# Minibinder mutations against a HEAT repeat protein

The target was a HEAT repeat protein from Aestuariispira insulae.

Target sequence: MWPDGYCKPVPPVLDDANRVSMKAAALHFDQIFAGDDVASICEAILQAAGLMKDWEWVFVRVQSMLERPDPGIRIGAMKGLGHLVRENEKLDLDAAEEMVGMWLESEDLALREQCEQVKGYILEARLHHRKLGF

Starting binder sequence: MSPSERARERVNREIREEAKEFLREQLERAERRPLSPASRRFLRLFLEVFAPYVAADPELARLAEAAEAKLA

Structure prediction before any mutation:
């Protein structure tokens, strides 16, 4: 479940004007990801999920942020992966599960807990696909 | 000015130019027909994300204000 009050609008369908905004958004977010402001990076991951049409673009950045040494960044990145899982029916769930698996035995308890939460989101997504017959 | 500061400034200028192009297109579309609920939600998120760039560019500030008016 998402935290209370986390329900920022995320467009379900990107029209042609939204494609033009991809360049600005990509430049903006990648500039933030290149820095070390933990709060800005965590916020940027979630904003990118809403602005970037390409879930794979965001997925690659999540993977990169999980390799950062700061535990806050890693936790934020795993939360971002959870967001992608819940909001994108076309997300490769096997790839997401593999990514979660790389961090399930982290020495960081908070990161492990976040991994367990995302693992649960992946299970929910797989069950949803079964109910739809896919 | 250091090379990294020059590189960052170039990126920020490109961001501002791309953001202006997007807002001009949105305002033109809104004049032809009302923006869809999805387009309105996207524009609102866009304005939130790019708010930090407004101060450095008076034209971007003007376009952002016009876009806010369409969302009101």
């Amino acid at each position: 479940m998402w935290p209370d009050g986390y329900c920022k609008p995320v467009p379900p369908v990107l029209d042609d004007a939204n494609r033009v905004s991809m360049k600005a958004a990509a430049l903006h977010f990648d500039q933030i990801f290149a820095g070390d402001d933990v709060a800005s990076i965590c916020e940027a991951i979630l904003q990118a999920a809403g602005l970037m049409k390409d879930w794979e673009w965001v997925f690659v950045r999540v993977q990169s942020m999980l390799e950062r040494p700061d535990p806050g960044i890693r936790i934020g990145a795993m939360k971002g992966l959870g967001h992608l899982v819940r909001e994108n029916e076309k997300l490769d769930l096997d790839a997401a599960e593999e990514m979660v698996g790389m961090w399930l035995e982290s020495e960081d308890l908070a990161l492990r807990e976040q991994c367990e939460q995302v693992k649960g989101y992946i299970l929910e997504a797989r069950l949803h696909h079964r109910k739809l017959g896919f | 000015m250091s090379p990294s500061e020059r590189a960052r400034e170039r990126v920020n200028r490109e961001i501002r130019e791309e953001a202006k192009e997007f807002l001009r297109e949105q305002l033109e579309r809104a004049e032809r027909r009302p923006l869809s609920p999805a387009s309105r939600r996207f524009l609102r998120l866009f304005l939130e994300v790019f708010a930090p760039y407004v101060a450095a560019d008076p034209e971007l500030a003007r376009l952002a204000e016009a876009a806010e008016a369409k969302l009101a």

All structures and effects on binding described here came from computation, and none was measured.

## The central helical contact and its flanks

The first candidate carried R41I/F50W and scored far below the starting design. On binder helix 2, F50 had rested against target A24, A25 and H28, while R41 only grazed target P12. The mutant could not be placed reliably on the target. Two alanines leave a shallow surface that suits a phenyl ring, and tryptophan may have been too bulky there, although its effect was not separated from that of R41I.

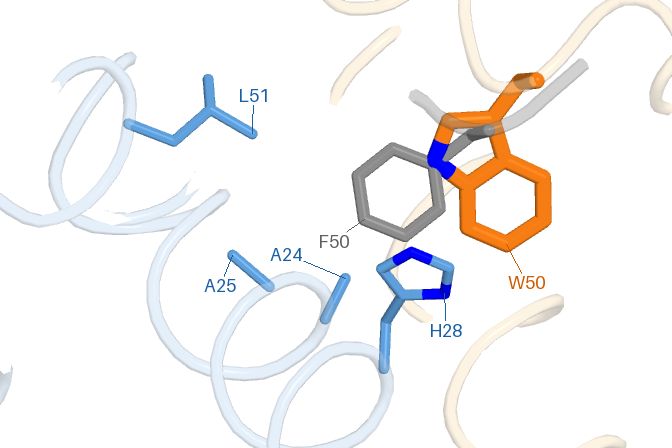
F50W overlaid on the earlier pose, with the old side chain in gray, the new one in orange, and target A24, A25, H28 and L51 in blue. Each close-up shows one of several predicted models, with close polar atoms joined by dashes; the discussion ignores those that don't recur across predictions.

With A19L/E25K, predicted affinity was essentially unchanged, and the starting sequence remained the working design. On binder helix 1, L19 only brushed target A24, as alanine had. E25 had skimmed target A17 and V20, whereas K25 settled against A17. Elsewhere, binder V49 lost contact with target H28, and binder E48 no longer sat near the like charge of target E43. These small gains and losses may have cancelled.

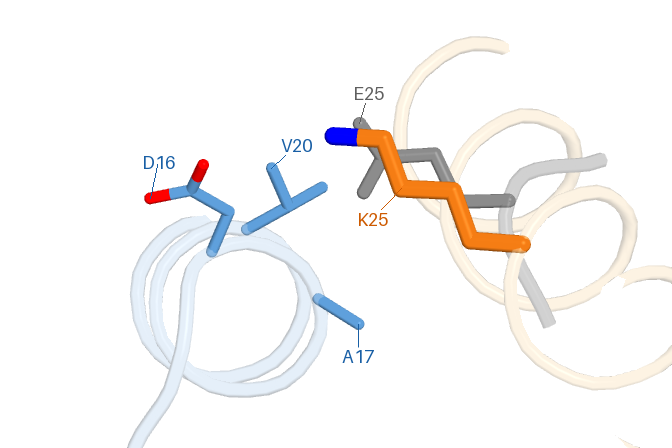
E25K beside target D16, A17 and V20.

A19E/E48R was computed to be unfavorable. Binder E48 had formed a salt bridge with target K8 while lying near target E43, so arginine would reverse both an attraction and a repulsion. A19E introduced a charge near the nonpolar target A24. Either could have been costly, and the model gave no dependable arrangement from which to judge.

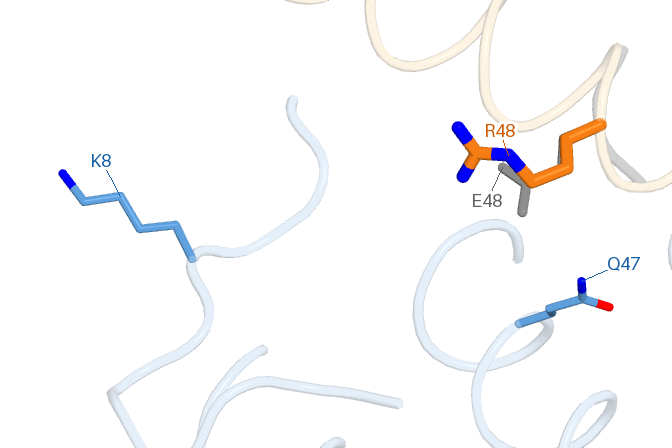
E48R with target K8 and Q47.

Computed binding went down with F22Y/E25D. The ring at binder position 22 kept its contact with target S21 but exchanged target A17 for V20. The shorter acid at position 25 still grazed target A17 and no longer reached V20. These modest shifts did not clearly explain the decline.

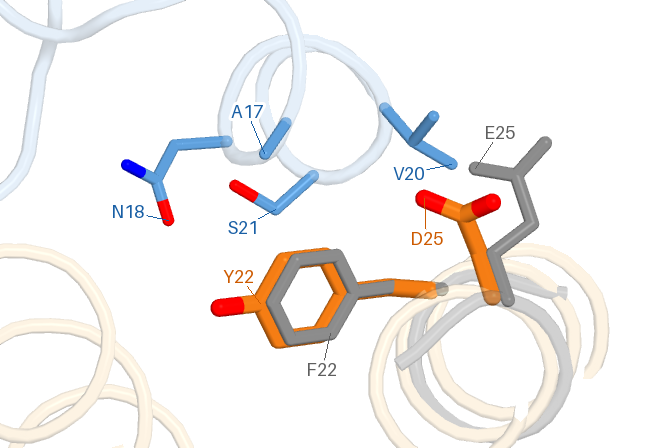
F22Y/E25D near target A17, N18, V20 and S21.

The next candidate combined E48Q/F50E, and predicted affinity fell sharply. No reliable bound structure emerged. Glutamine removed the charge that had paired with target K8, and glutamate replaced the ring lying over target A24, A25 and H28. Burying a carboxylate against alanines costs hydration and offers little in return, which made F50E the likelier cause.

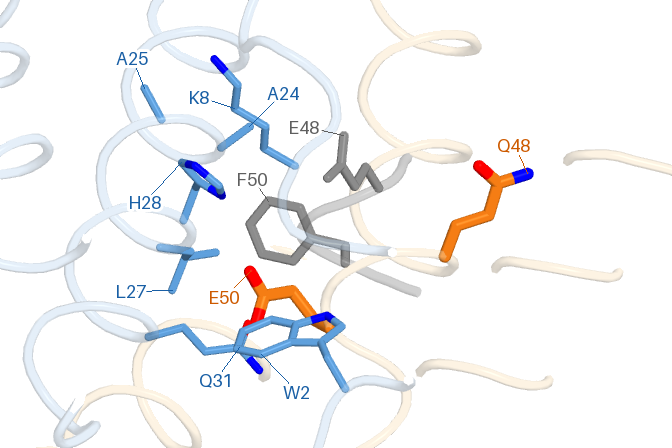
E48Q/F50E with target W2, K8, A24, A25, L27, H28 and Q31.

L45Y/F50L scored far below the working design. Binder L45 had fitted against target G50 and L51, where glycine allows a close approach to the target helix. Tyrosine added bulk and a hydroxyl there, while leucine at binder position 50 stayed hydrophobic but gave up the flat aromatic face. Poorer shape matching was plausible at either site, though the mutant's placement was too uncertain to show it.

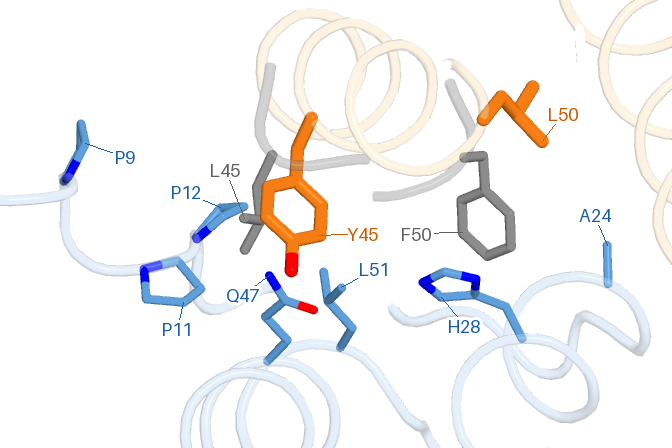
L45Y/F50L among target P9, P11, P12, A24, H28, Q47 and L51.

## Polar edges and the hydrophobic face of helix 2

For N12D/L45E, predicted affinity was much lower. Binder N12 had made a hydrogen bond to target Q31, and an aspartate side chain can accept such a bond but normally cannot donate one. L45E put an acid where leucine had covered target G50 and L51. Both contacts may have suffered, but no trustworthy complex was available to check.

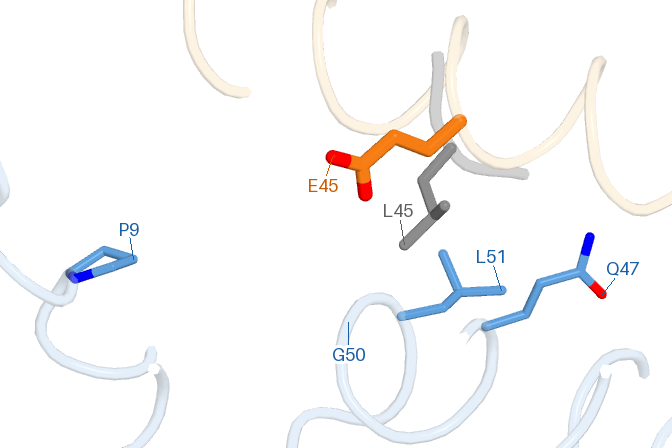
L45E with target P9, Q47, G50 and L51.

A19D/R29Y was computed to be strongly unfavorable. Tyrosine could not preserve the salt bridge from binder R29 to target D15, and aspartate brought a charge to a position bordering target A24. As with A19E, the binder had no well-defined placement. That recurrence suggested that position 19 tolerated acids poorly, although each had been accompanied by another mutation.

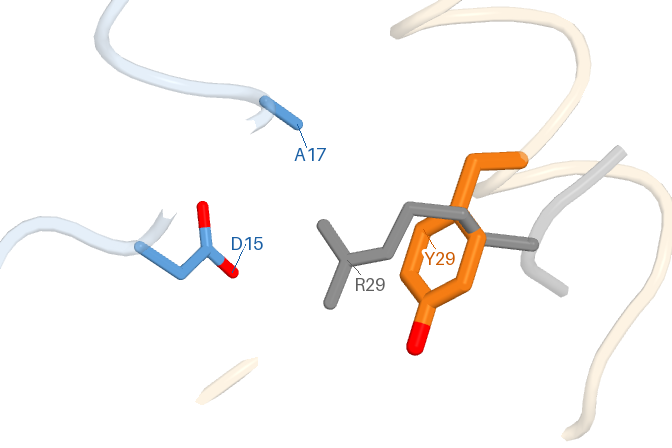
R29Y superimposed on the earlier pose, beside target D15 and A17.

Computed binding dropped steeply with E14I/V49E. Binder V49 had nestled among target H28, F29, Q47 and L51, bridging two target helices, while binder E14 had leaned on target L27. The model no longer settled on a bound geometry. A charge in the largely nonpolar recess around position 49 seemed the greater liability, but the loss of E14 could also have mattered.

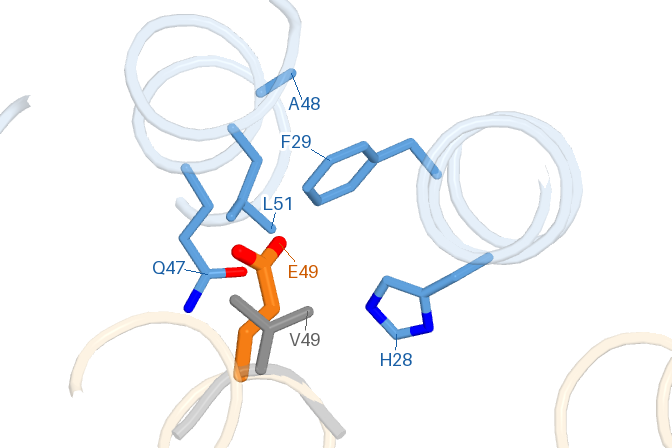
V49E overlaid on the earlier pose, with target H28, F29, Q47, A48 and L51.

F42L/L45Y scored far below the working design. Binder F42 had spread across target P11, L14, N18, S21 and L51, a surface that the smaller leucine would probably cover less well. The new contacts could not be assigned with confidence. L45Y had now appeared in two large losses, so the result could not be attributed to F42L alone.

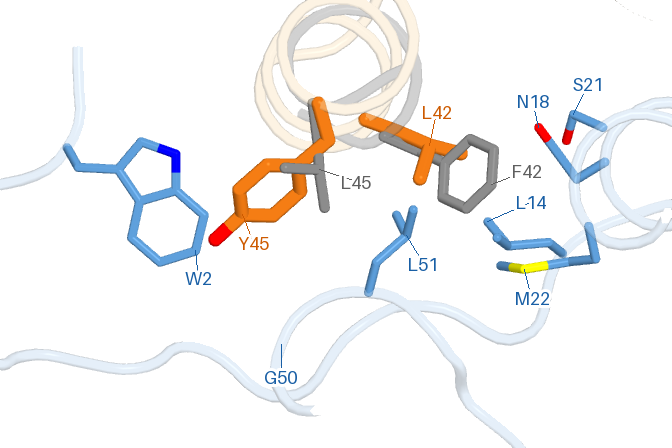
F42L/L45Y with target W2, L14, N18, S21, M22, G50 and L51.

With E14V/F50Q, predicted affinity fell a long way, leaving the starting sequence in place as the working design. Valine shortened the side chain that had met target L27, and glutamine offered a polar amide to target A24, A25 and H28. Like every earlier candidate lacking F50, this one had no convincing bound structure, which strengthened the inference that the patch favored phenylalanine.

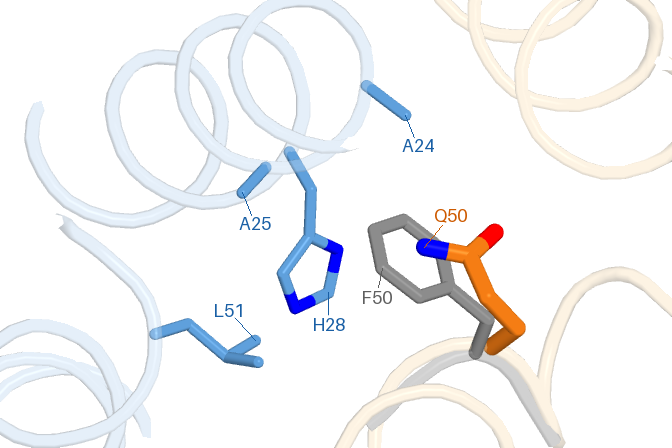
F50Q laid over the earlier pose, with target A24, A25, H28 and L51.

## Around target G50 and L51

F46Y/E48R raised predicted affinity greatly and became the working design. Binder F46 had touched target S21, whereas Y46 lay against target L51, a good nonpolar partner for its ring. R48 made no persistent target contact, so both the salt bridge to target K8 and the repulsion from target E43 were gone. The gain could have come from ring packing, altered charge or both. It also hinted that A19E had been the burden in A19E/E48R.

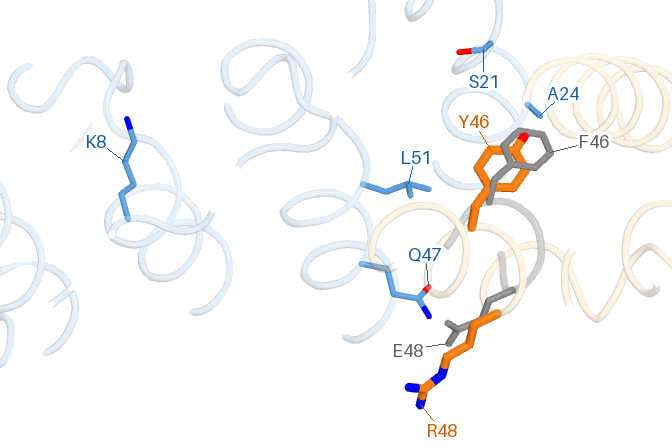
F46Y/E48R with target K8, S21, A24, Q47 and L51.

On this new background, V49L/F50I was computed to be highly unfavorable. Both side chains remained hydrophobic, yet the binder could no longer be positioned with confidence. Leucine may have crowded the recess formed by target H28, F29, Q47 and L51, and branched isoleucine may have fitted poorly over target A24 and A25. Hydrophobicity alone appeared insufficient for this pair of positions.

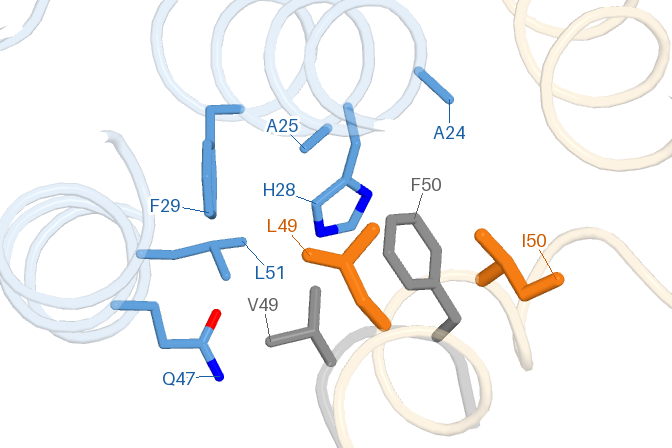
V49L/F50I against target A24, A25, H28, F29, Q47 and L51.

Computed binding went up with E21L/L45K, and both mutations were carried forward. Binder position 21 made only glancing contact with target V20 before and after. K45 traded leucine's packing against target G50 and L51 for a hydrogen bond to the G50 backbone and a salt bridge with target E87. Lysine's long, positively tipped side chain suited those partners, although E21L might also have contributed.

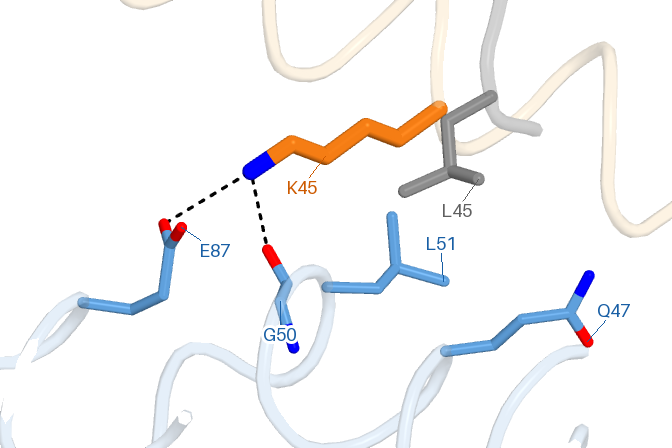
L45K with target Q47, G50, L51 and E87.

F22V/K45L scored above the working design and replaced it. Binder F22 had by then contacted only target S21, while V22 met both V20 and S21, suggesting that a compact side chain fitted this target loop well. L45 gave up lysine's polar bonds and returned to packing against target G50 and L51. With the reversal, this candidate differed from the F46Y/E48R design only by E21L/F22V, so that pair was computed to be favorable without any help from lysine.

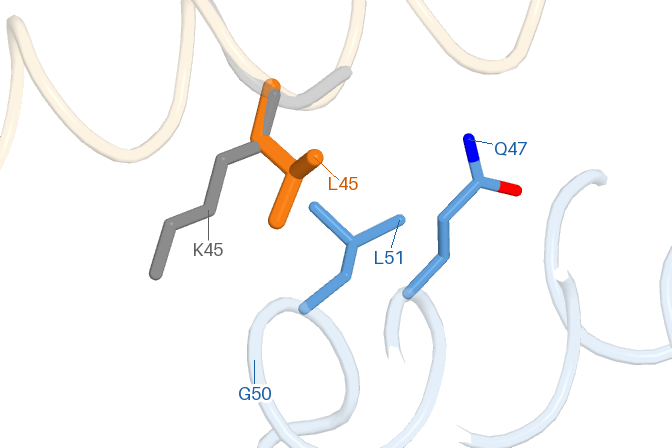
K45L with the old binder laid onto the new pose, beside target Q47, G50 and L51.

## Contacts near target H28 and Q31

Predicted affinity was lower with A19M/Y53A, and the pair was not kept. Binder M19, like alanine, scarcely reached target A24. Binder Y53 had both pressed against target H28 and hydrogen-bonded to it, whereas A53 held no lasting contact. Binder V49 also lost target H28, and binder F42 lost target K53. Reduced enclosure of the histidine was the most direct explanation, though Y53A was not tested alone.

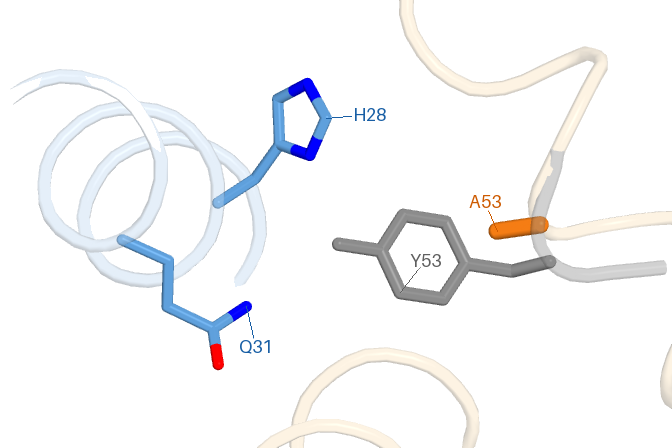
Y53A beside target H28 and Q31.

V11A/L45F scored below the working design. Binder V11 had rested on target L27 and Q31, but alanine only skimmed Q31. F45 kept target G50 and L51 and added P12 and Q47. Elsewhere, binder A38 gained target V13, binder F42 exchanged target K53 for L14, and binder V49 lost target Q47. The larger ring may have disturbed its neighbors, or its added contacts may not have made up for the packing lost at position 11.

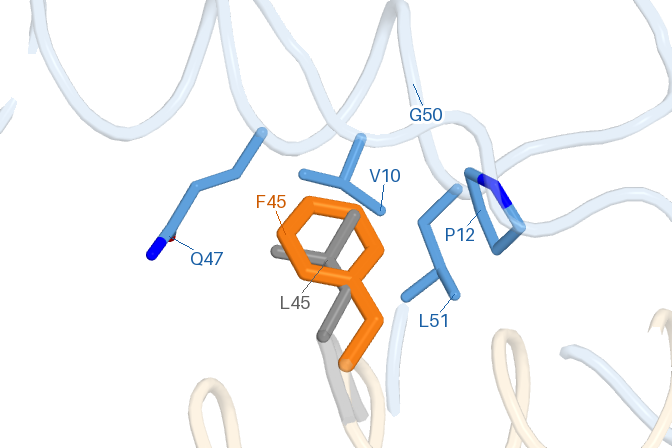
L45F with target V10, P12, Q47, G50 and L51.

## The whole interface

The best design overall carried E21L/F22V/F46Y/E48R. Its predicted affinity was far higher than that of the starting design, and its interface was modelled with confidence.

Final binder sequence: MSPSERARERVNREIREEAKLVLREQLERAERRPLSPASRRFLRLYLRVFAPYVAADPELARLAEAAEAKLA

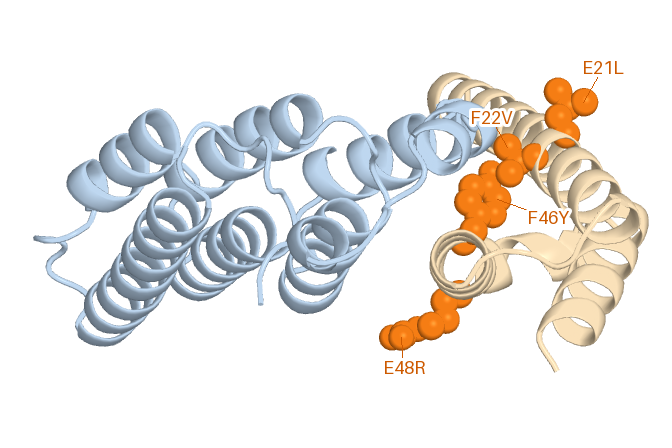
The final complex, with the target in pale blue, the binder in pale orange, and the side chains changed by E21L/F22V/F46Y/E48R as orange spheres.

The predictions favored a closely fitted, mostly hydrophobic face on binder helix 2. At its center, F50 covered target A24, A25 and H28, the small V49 fitted among target H28, F29 and Q47, and Y53 supplied both a ring and a hydrogen bond to H28. Binder F42, L45 and Y46 surrounded target L51, with F42 also reaching target V20, M22 and K53. Position 45 accommodated either leucine for packing or lysine for polar bonds. Tyrosine at 46 with arginine at 48 gave the largest computed gain, despite the loss of a salt bridge.

On binder helix 1, the favored design held the aliphatic V11 and I15 against target L27, a hydrogen bond from N12 to target Q31, and salt bridges from the acidic E14 and E18 to target K23. I15 and E18 were never varied, so their value was inferred from contacts alone. A compact V22 against target V20 and S21 was favored in combination with L21.

The predictions argued most consistently against replacing binder F50, since every candidate that did so scored far lower. They also disfavored candidates with acids at binder positions 19, 45 or 49, aromatic rings at 45, or smaller side chains at 11, 42 or 53. Because the mutations came in pairs, these preferences for individual positions remained inferences.